A glycine sits amid the small residues of a surface loop on this bacterial C1q domain-containing protein, with no side chain to shield its backbone. The protein is the target of a 70-residue minibinder. Nothing here comes from experiment: structures and binding effects alike are computational predictions.

Target sequence: MPPRPSKWIKRNDRPEPLLSPSVMQGRNGNTPTSQQNQSFAPITNQPISAFRATSNMNLSVAANAASGVLFQNEQFDLANEYNPDTSTFSPRTAGVYSLNASVEFQANANVDFNLEVVFLVNQDVVGGNNETQAGNLPAVVAITEILQLNAGDTVTVAMRSTAAGTIQATTRTRFAAARVPSLTS

Starting binder: MELKVTTIPLKDGDYLFLTSQEIFLPKKGKRTMLEVMYNGNFVPPIIYDKEEIKEVGKEVLKRVKKFKSQ

Folding the sequences together gives this model.
Amino acid sequence: MPPRPSKWIKRNDRPEPLLSPSVMQGRNGNTPTSQQNQSFAPITNQPISAFRATSNMNLSVAANAASGVLFQNEQFDLANEYNPDTSTFSPRTAGVYSLNASVEFQANANVDFNLEVVFLVNQDVVGGNNETQAGNLPAVVAITEILQLNAGDTVTVAMRSTAAGTIQATTRTRFAAARVPSLTS
Amino acid sequence: MELKVTTIPLKDGDYLFLTSQEIFLPKKGKRTMLEVMYNGNFVPPIIYDKEEIKEVGKEVLKRVKKFKSQ
Repeated sequence: MPPRPSKWIKRNDRPEPLLSPSVMQGRNGNTPTSQQNQSFAPITNQPISAFRATSNMNLSVAANAASGVLFQNEQFDLANEYNPDTSTFSPRTAGVYSLNASVEFQANANVDFNLEVVFLVNQDVVGGNNETQAGNLPAVVAITEILQLNAGDTVTVAMRSTAAGTIQATTRTRFAAARVPSLTS
Repeated sequence: MELKVTTIPLKDGDYLFLTSQEIFLPKKGKRTMLEVMYNGNFVPPIIYDKEEIKEVGKEVLKRVKKFKSQ
């Protein structure tokens, strides 16, 4: 038999439920019902947490001045943890979160520039990346972090460029997060 | 649309660097985005409607006090 198409499919495991809901509704067999309901139960104390947003308009920035990045177009927000009015992610539960963002930038003048993008956690810089780019080309800087966060922490994205320019409202200007699954609550 | 830039000198050689521009919030419409830097230290932007100008002033002062206490 040839190998499976890819290891990403192999890594998937779809454990089959042991029992179906119709068996649980079995009419008179109600007394042993508790036993047939043991096939699978989800981990109940781990809320689903994920969001993704993109920018809806170009934003101007001054040279060497830090600027917050806006992602006003909320695509989804499974736990109602993202505020598109402030472009702020605030988890409702403590946990470990995977964060990612990227920012596309274009300088106003044809001058080489450095673009830095960072996460702000409770208004403090956490993580970041930078890139030097030719002035006639856009730069896209992506950042990722895995961070332990407390409920009510705030996470935003900020940038700074050595040249004045414009944060571009393309699909490459985006912000997202998801909670890493955990057995702890 | 146009980025407005203002520098306000403060006592003891401190300064505020302010930028503002209009932005659009899908559900709320036009807002002003105000960026505040205090002696080069970044703070998150303030996004407000023109009717909220008093609250914006209070927030700017609060941020300046926080930086001075550090």

That glycine is the target's Gly68. The starting binder lays its strands across it, reaching the target's Ala62 and Ala65 in one direction and its Met57, Leu70 and Asp85 in the other. All mutations are in the binder. Each mutant is made from the running best, initially the starting binder, and compared with it.

Glutamine 21 to leucine, with phenylalanine 24 to threonine, is computed to be strongly unfavorable. The binder's Gln21 hydrogen-bonds to the backbone of the target's Ser60, while Phe24 uses its own backbone to bond with the target's Asn56 and Gln72. The mutant cannot be placed reliably on the target. Leucine's inability to replace the glutamine's hydrogen bond is one plausible cause.

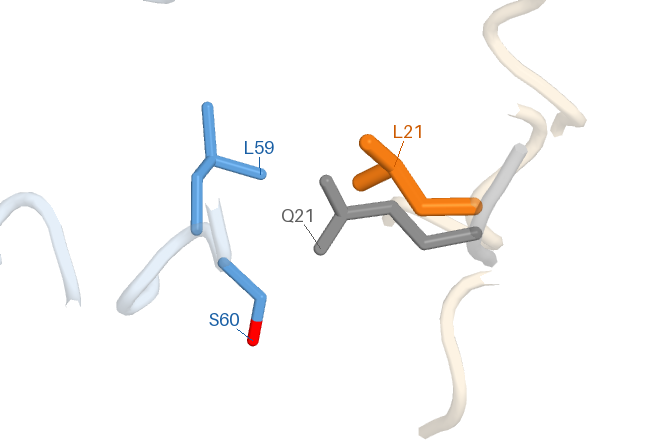
Glutamine 21 to leucine, overlaid on the earlier pose near the target's Leu59 and Ser60, with the old side chain gray, the new one orange and target residues blue. The close-ups each come from a single predicted structure, whose polar contacts are dashed; a bond that most other predictions lack is treated as absent in the text.

Changing proline 44 to isoleucine and proline 45 to aspartate is also computed to be strongly unfavorable. The prolines rest against the target's Gln123 and Gly68 respectively, and without them no convincing complex forms. A carboxylate crowded against the glycine could be costly, though the pair does not separate the two effects.

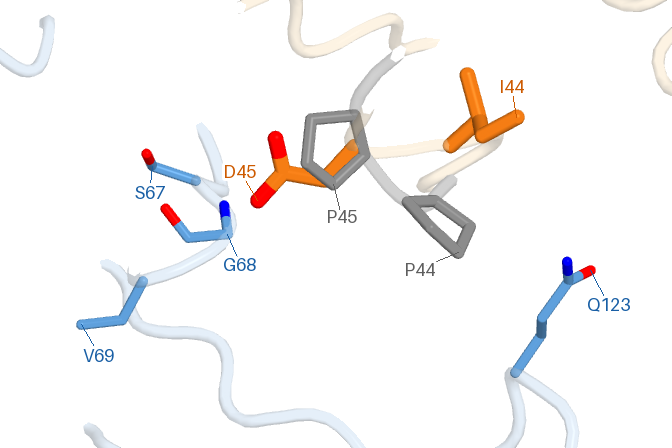
Proline 44 to isoleucine and proline 45 to aspartate, overlaid on the earlier pose near the target's Gly68 and Gln123.

Phenylalanine 17 to valine, paired with lysine 28 to methionine, is computed to be unfavorable by a wide margin. The binder's Phe17 covers the target's Ala62 and Ala65, and Lys28 forms a salt bridge with the target's Asp85. The mutant's placement is uncertain. Valine may be too short to reach the alanines, and methionine has no charge to offer.

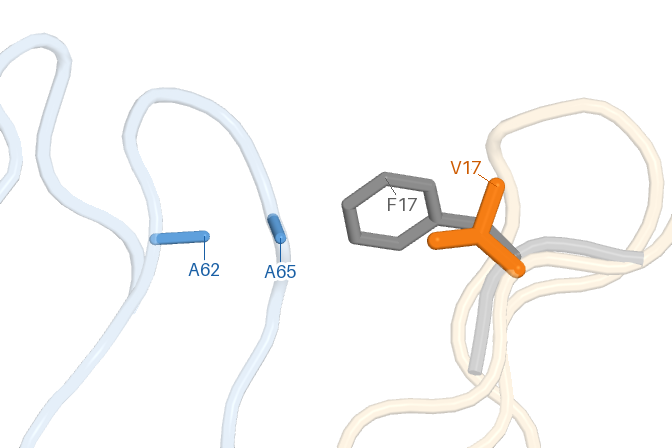
Phenylalanine 17 to valine, overlaid on the earlier pose beside the target's Ala62 and Ala65.

Glutamate 35 to asparagine and methionine 37 to asparagine are together computed to be strongly favorable, and this mutant becomes the running best. The binder's Asn35 keeps the hydrogen bond to the target's Gly68 backbone and adds one to Ser67. Its Asn37 touches the target's Ala66 as well as Ala65, and its Gly40 backbone bonds to the target's Arg160. Compact, neutral amides seem to suit this loop, since they both donate and accept hydrogen bonds without burying a charge.

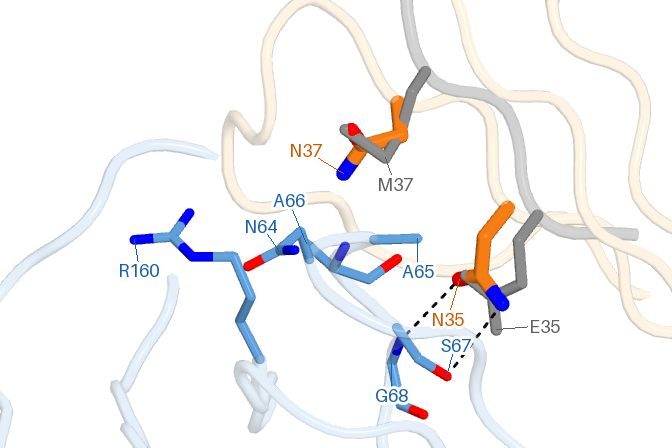
Glutamate 35 to asparagine and methionine 37 to asparagine, with the target's Asn64 through Gly68 and Arg160.

Valine 43 to leucine with aspartate 49 to serine is computed to be favorable, and both are carried forward. Valine only grazes the target, whereas leucine, in a shifted pose, meets the target's Ile9. The binder's Phe42 gains contact with the target's Trp8, Ser67 and Leu120, though the bond to Arg160 goes. Position 49 has no lasting contact in either form, so better nonpolar packing is a reasonable but unproven explanation.

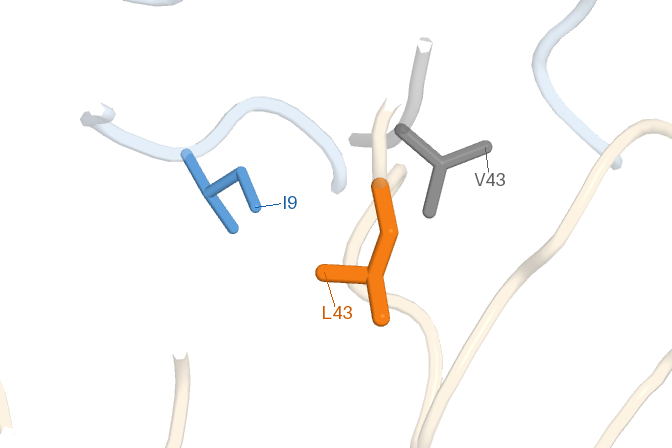
Valine 43 to leucine beside the target's Ile9, with the old binder overlaid on the new pose.

The mutant combining leucine 25 to phenylalanine and arginine 63 to alanine is computed to be strongly unfavorable. Leucine lies against the target's Asp85, and the larger ring also reaches Gln72. The pose moves, parting the binder's Pro26 from that glutamine and breaking the backbone bond to the target's Asn56. The ring may crowd this edge, although the binder's Arg63, which has no steady contact, could matter to the fold.

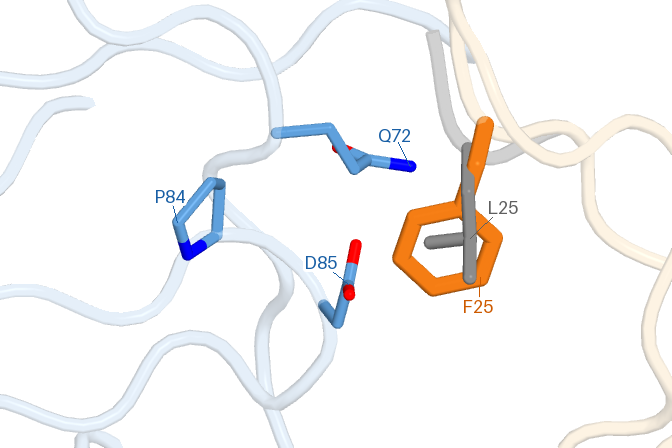
Leucine 25 to phenylalanine, with the target's Gln72, Pro84 and Asp85.

Phenylalanine 17 to tryptophan plus glycine 40 to aspartate is computed to be neutral, so the running best stands. Tryptophan keeps the target's Ala65 and trades Ala62 for Pro2, Pro3 and Asn64. Where glycine hardly touches, aspartate lies against the target's Ser6 and Lys7, pairing backbones with the latter. These added contacts bring no net gain, perhaps because the target's N-terminal stretch is flexible.

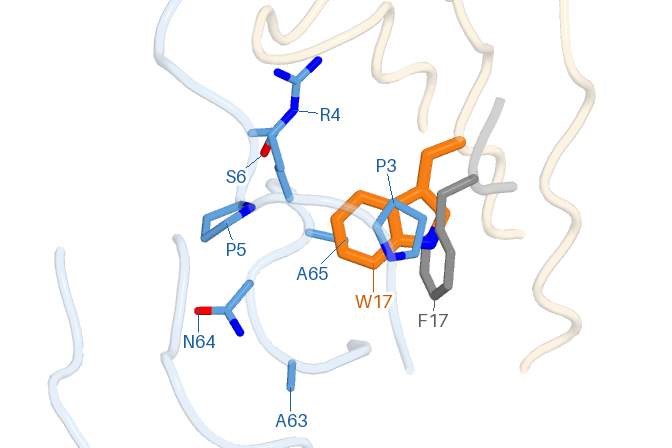
Phenylalanine 17 to tryptophan, with the target's Pro3 through Ser6 and Ala63 through Ala65.

Glutamate 22 to aspartate with asparagine 35 to lysine is computed to be highly unfavorable. The binder's Glu22 merely brushes the target's Met57, while Asn35 bonds to the target's Ser67 and Gly68. No dependable pose emerges for the mutant. Lysine is the likelier cause, as it puts a long, charged chain where a small amide fits closely.

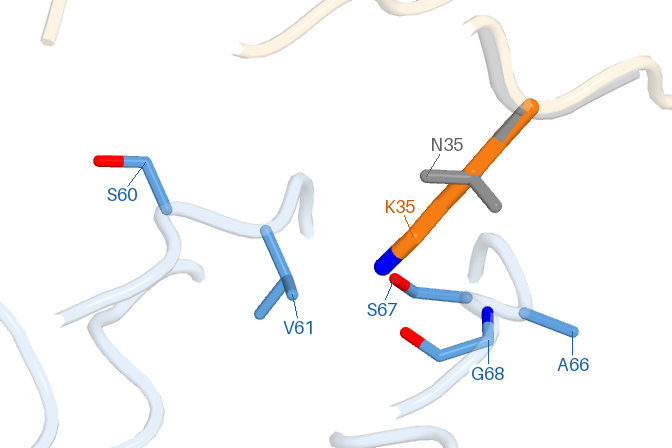
Asparagine 35 to lysine, overlaid on the earlier pose near the target's Ser60, Val61, Ser67 and Gly68.

Mutating phenylalanine 24 to isoleucine and proline 44 to glycine is computed to be favorable, giving a new running best. Position 24 loses its backbone bond to the target's Asn56, and position 44 almost leaves the target's Gln123. Elsewhere, the binder's Asn37 and Pro45 settle onto the target's Ala65 and Gly68 respectively. The mutated residues' own contacts do not explain the gain, which may come from how the strands sit over the central loop.

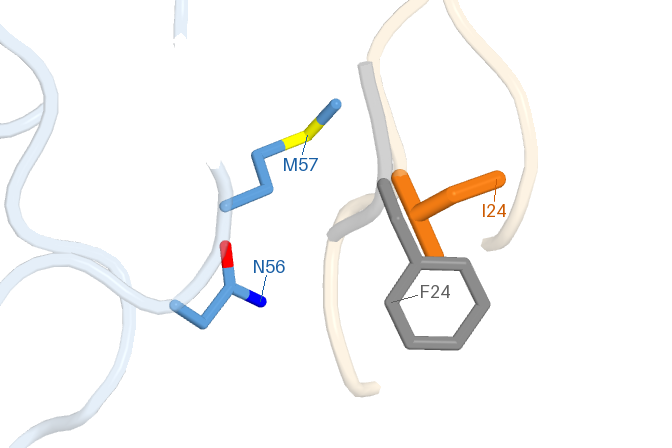
Phenylalanine 24 to isoleucine, with the target's Asn56 and Met57.

Isoleucine 23 to valine and lysine 28 to alanine are computed to make little difference and are not kept. Valine still contacts the target's Met57 and Leu70. The salt bridge to the target's Asp85 disappears, but in a shifted pose the binder's backbone at positions 27 and 28 bonds to that aspartate, which may compensate.

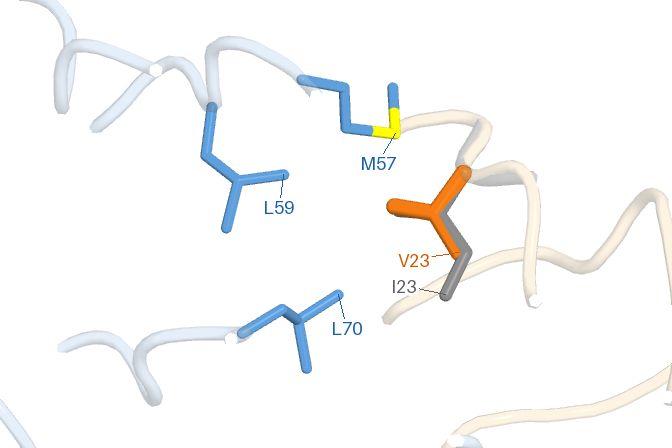
Isoleucine 23 to valine near the target's Met57, Leu59 and Leu70, with the old binder overlaid on the new pose.

For phenylalanine 17 to leucine with glutamate 22 to methionine, the effect is computed to be neutral, and neither is retained. Leucine holds the target's Ala65 but not Ala62, and position 22 still only skims the target's Met57. An aromatic ring therefore appears optional at position 17.

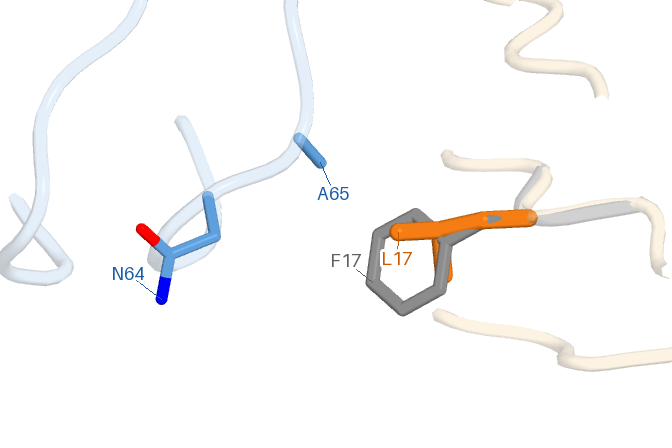
Phenylalanine 17 to leucine near the target's Asn64 and Ala65, with the old binder overlaid on the new pose.

Phenylalanine 17 to tyrosine with lysine 28 to asparagine is likewise computed to be neutral, leaving the running best in place. Tyrosine also keeps Ala65 alone of the target's alanines, and asparagine replaces the salt bridge to the target's Asp85 with a hydrogen bond. Again, a positive charge seems dispensable there.

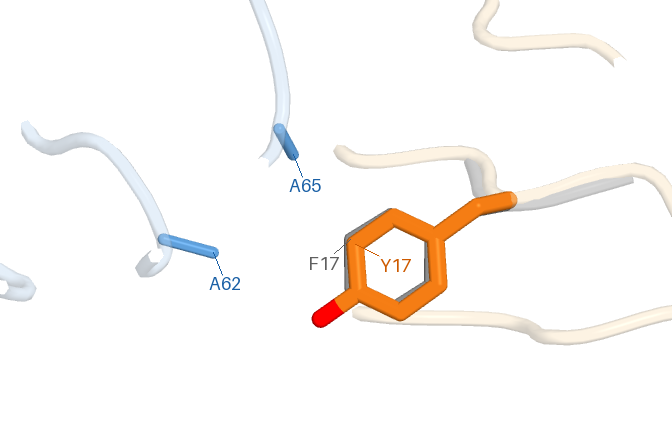
Phenylalanine 17 to tyrosine, with the target's Ala62 and Ala65.

The pairing of lysine 28 to arginine and asparagine 37 to tryptophan is computed to be strongly unfavorable. Arginine preserves the salt bridge to the target's Asp85. Tryptophan bonds to the target's Ser6 but lacks the hydrogen bond that asparagine makes to the Ala66 backbone in the running best. The binder's Phe17 also comes off the target's Ala62 and Ala65, which suggests that the bulky indole displaces it.

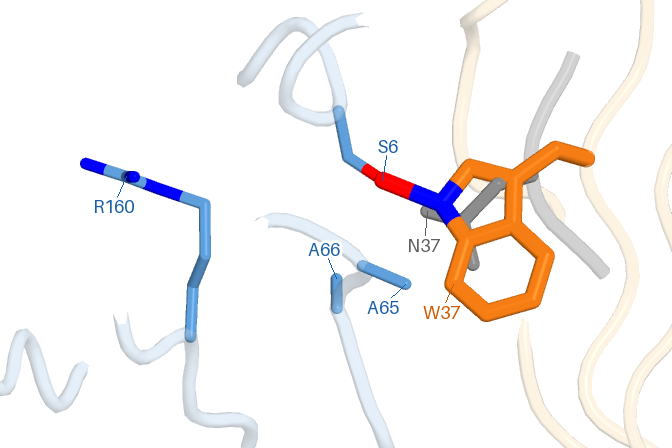
Asparagine 37 to tryptophan, with the target's Ser6, Ala65, Ala66 and Arg160.

Phenylalanine 17 to glutamate and asparagine 35 to glutamate are computed to be very unfavorable together. The binder's Glu17 scarcely reaches the target's Ala65, giving up the ring's packing. Its Glu35 retains the bonds to the target's Ser67 and Gly68, but the pose shifts and its Asn37 loses the bond to the target's Ala66. Both carboxylates face uncharged surface, where shedding water probably costs more than hydrogen bonds repay.

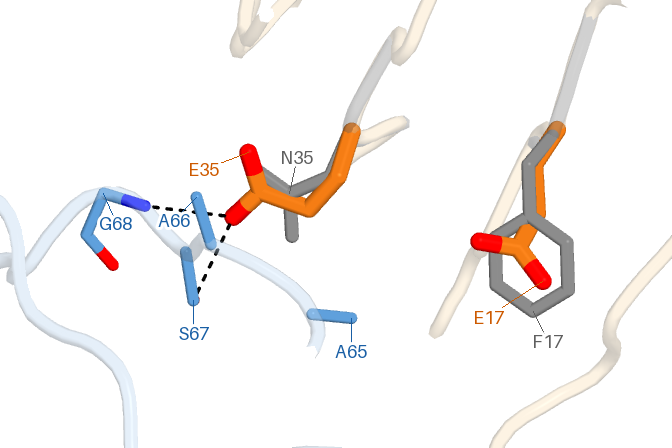
Phenylalanine 17 to glutamate and asparagine 35 to glutamate near the target's Ala65 through Gly68, with the old binder overlaid on the new pose.

Leucine 25 to proline with asparagine 37 to glutamine is computed to be unfavorable. Both positions keep their target partners, Asp85 for proline and Ala65 and Ala66 for glutamine. The losses lie elsewhere, in the salt bridge from the binder's Lys28 and in packing by its Phe17 and Gln21 against the target's Ala62 and Ser60. Proline may distort its strand, or the longer amide may nudge the sheet away.

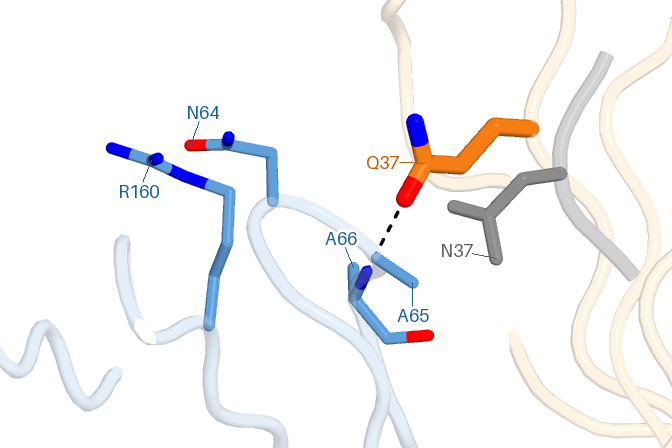
Asparagine 37 to glutamine, with the target's Asn64, Ala65, Ala66 and Arg160.

Methionine 33 to leucine plus asparagine 35 to glutamine is computed to be roughly neutral and is not adopted. Leucine stays against the target's Leu59 and Leu70 but leaves Gly68. Glutamine keeps the bond to the target's Gly68 backbone while losing the one to Ser67. Since glutamate can make both bonds in a much poorer mutant, neutrality at position 35 may matter more than the bond to serine.

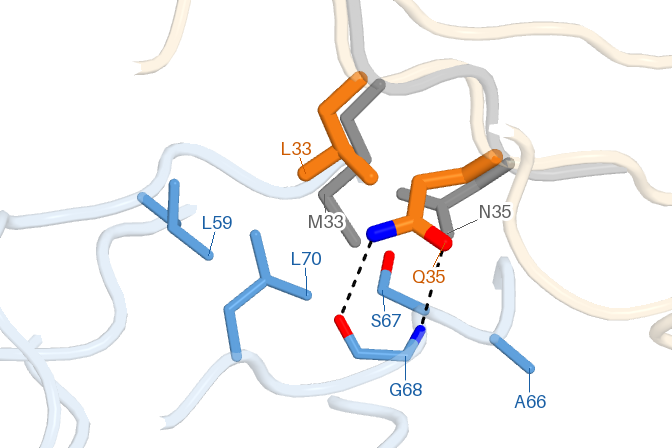
Methionine 33 to leucine and asparagine 35 to glutamine, with the target's Leu59, Ser67, Gly68 and Leu70.

Lysine 28 to histidine with phenylalanine 42 to serine is computed to be strongly unfavorable. Histidine hydrogen-bonds to the target's Asp85 in place of the salt bridge, much as the tolerated asparagine does. The binder's Phe42 spans the target's Ala66, Ser67, Gly68, Leu120 and Ala158, whereas serine makes almost no contact. Uncovering this largely nonpolar patch is the more likely cause.

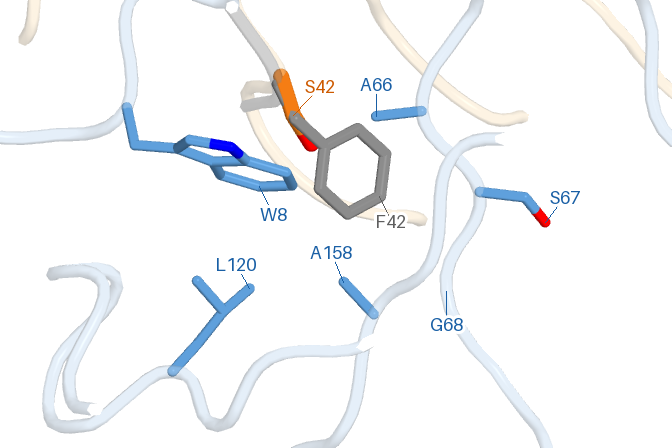
Phenylalanine 42 to serine, with the target's Trp8, Ala66 through Gly68, Leu120 and Ala158.

The best design overall carries phenylalanine 24 to isoleucine, glutamate 35 to asparagine, methionine 37 to asparagine, valine 43 to leucine, proline 44 to glycine and aspartate 49 to serine. Relative to the start, the combination is computed to be strongly favorable, and its interface is predicted with confidence.

Final binder: MELKVTTIPLKDGDYLFLTSQEIILPKKGKRTMLNVNYNGNFLGPIIYSKEEIKEVGKEVLKRVKKFKSQ

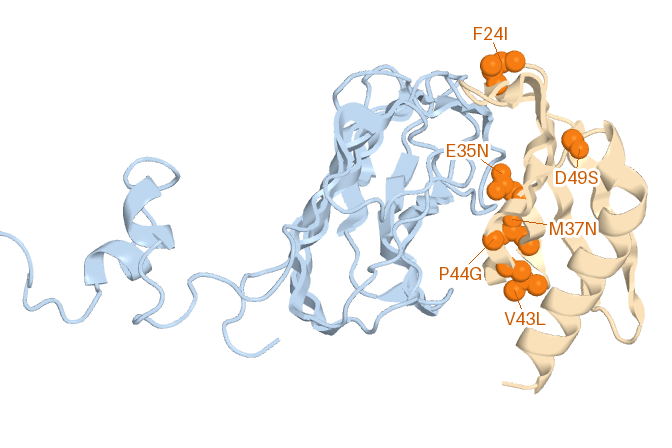
The whole final complex, with the target pale blue, the binder pale orange and side chains that differ from the start as orange spheres.

Because every mutant changes a pair of residues, preferences at single positions remain inferences. The predictions favor a binder that meets the target's loop from Ala65 to Gly68 with neutral amides: asparagine or glutamine at binder position 35, and asparagine at 37, each bonding to the target's backbone. Around these they favor nonpolar cover, with phenylalanine at 42 over the target's Leu120 and Ala158, an aromatic residue or leucine at 17 over the target's Ala65, and medium-sized hydrophobic side chains at 23 and 33 against the target's Met57, Leu59 and Leu70. They also support keeping the binder's Gln21 for the target's Ser60 backbone and its Pro45 against the target's Gly68, along with its Ile24, Leu43 and Gly44.

The target's Asp85 appears content with a hydrogen bond in place of a salt bridge, and extra contact with the target's N-terminus is no guarantee of better predicted binding. The predictions point away from charge at binder positions 17, 35 and 45, small side chains at 17 and 42, anything larger than asparagine at 37, and phenylalanine or proline at 25.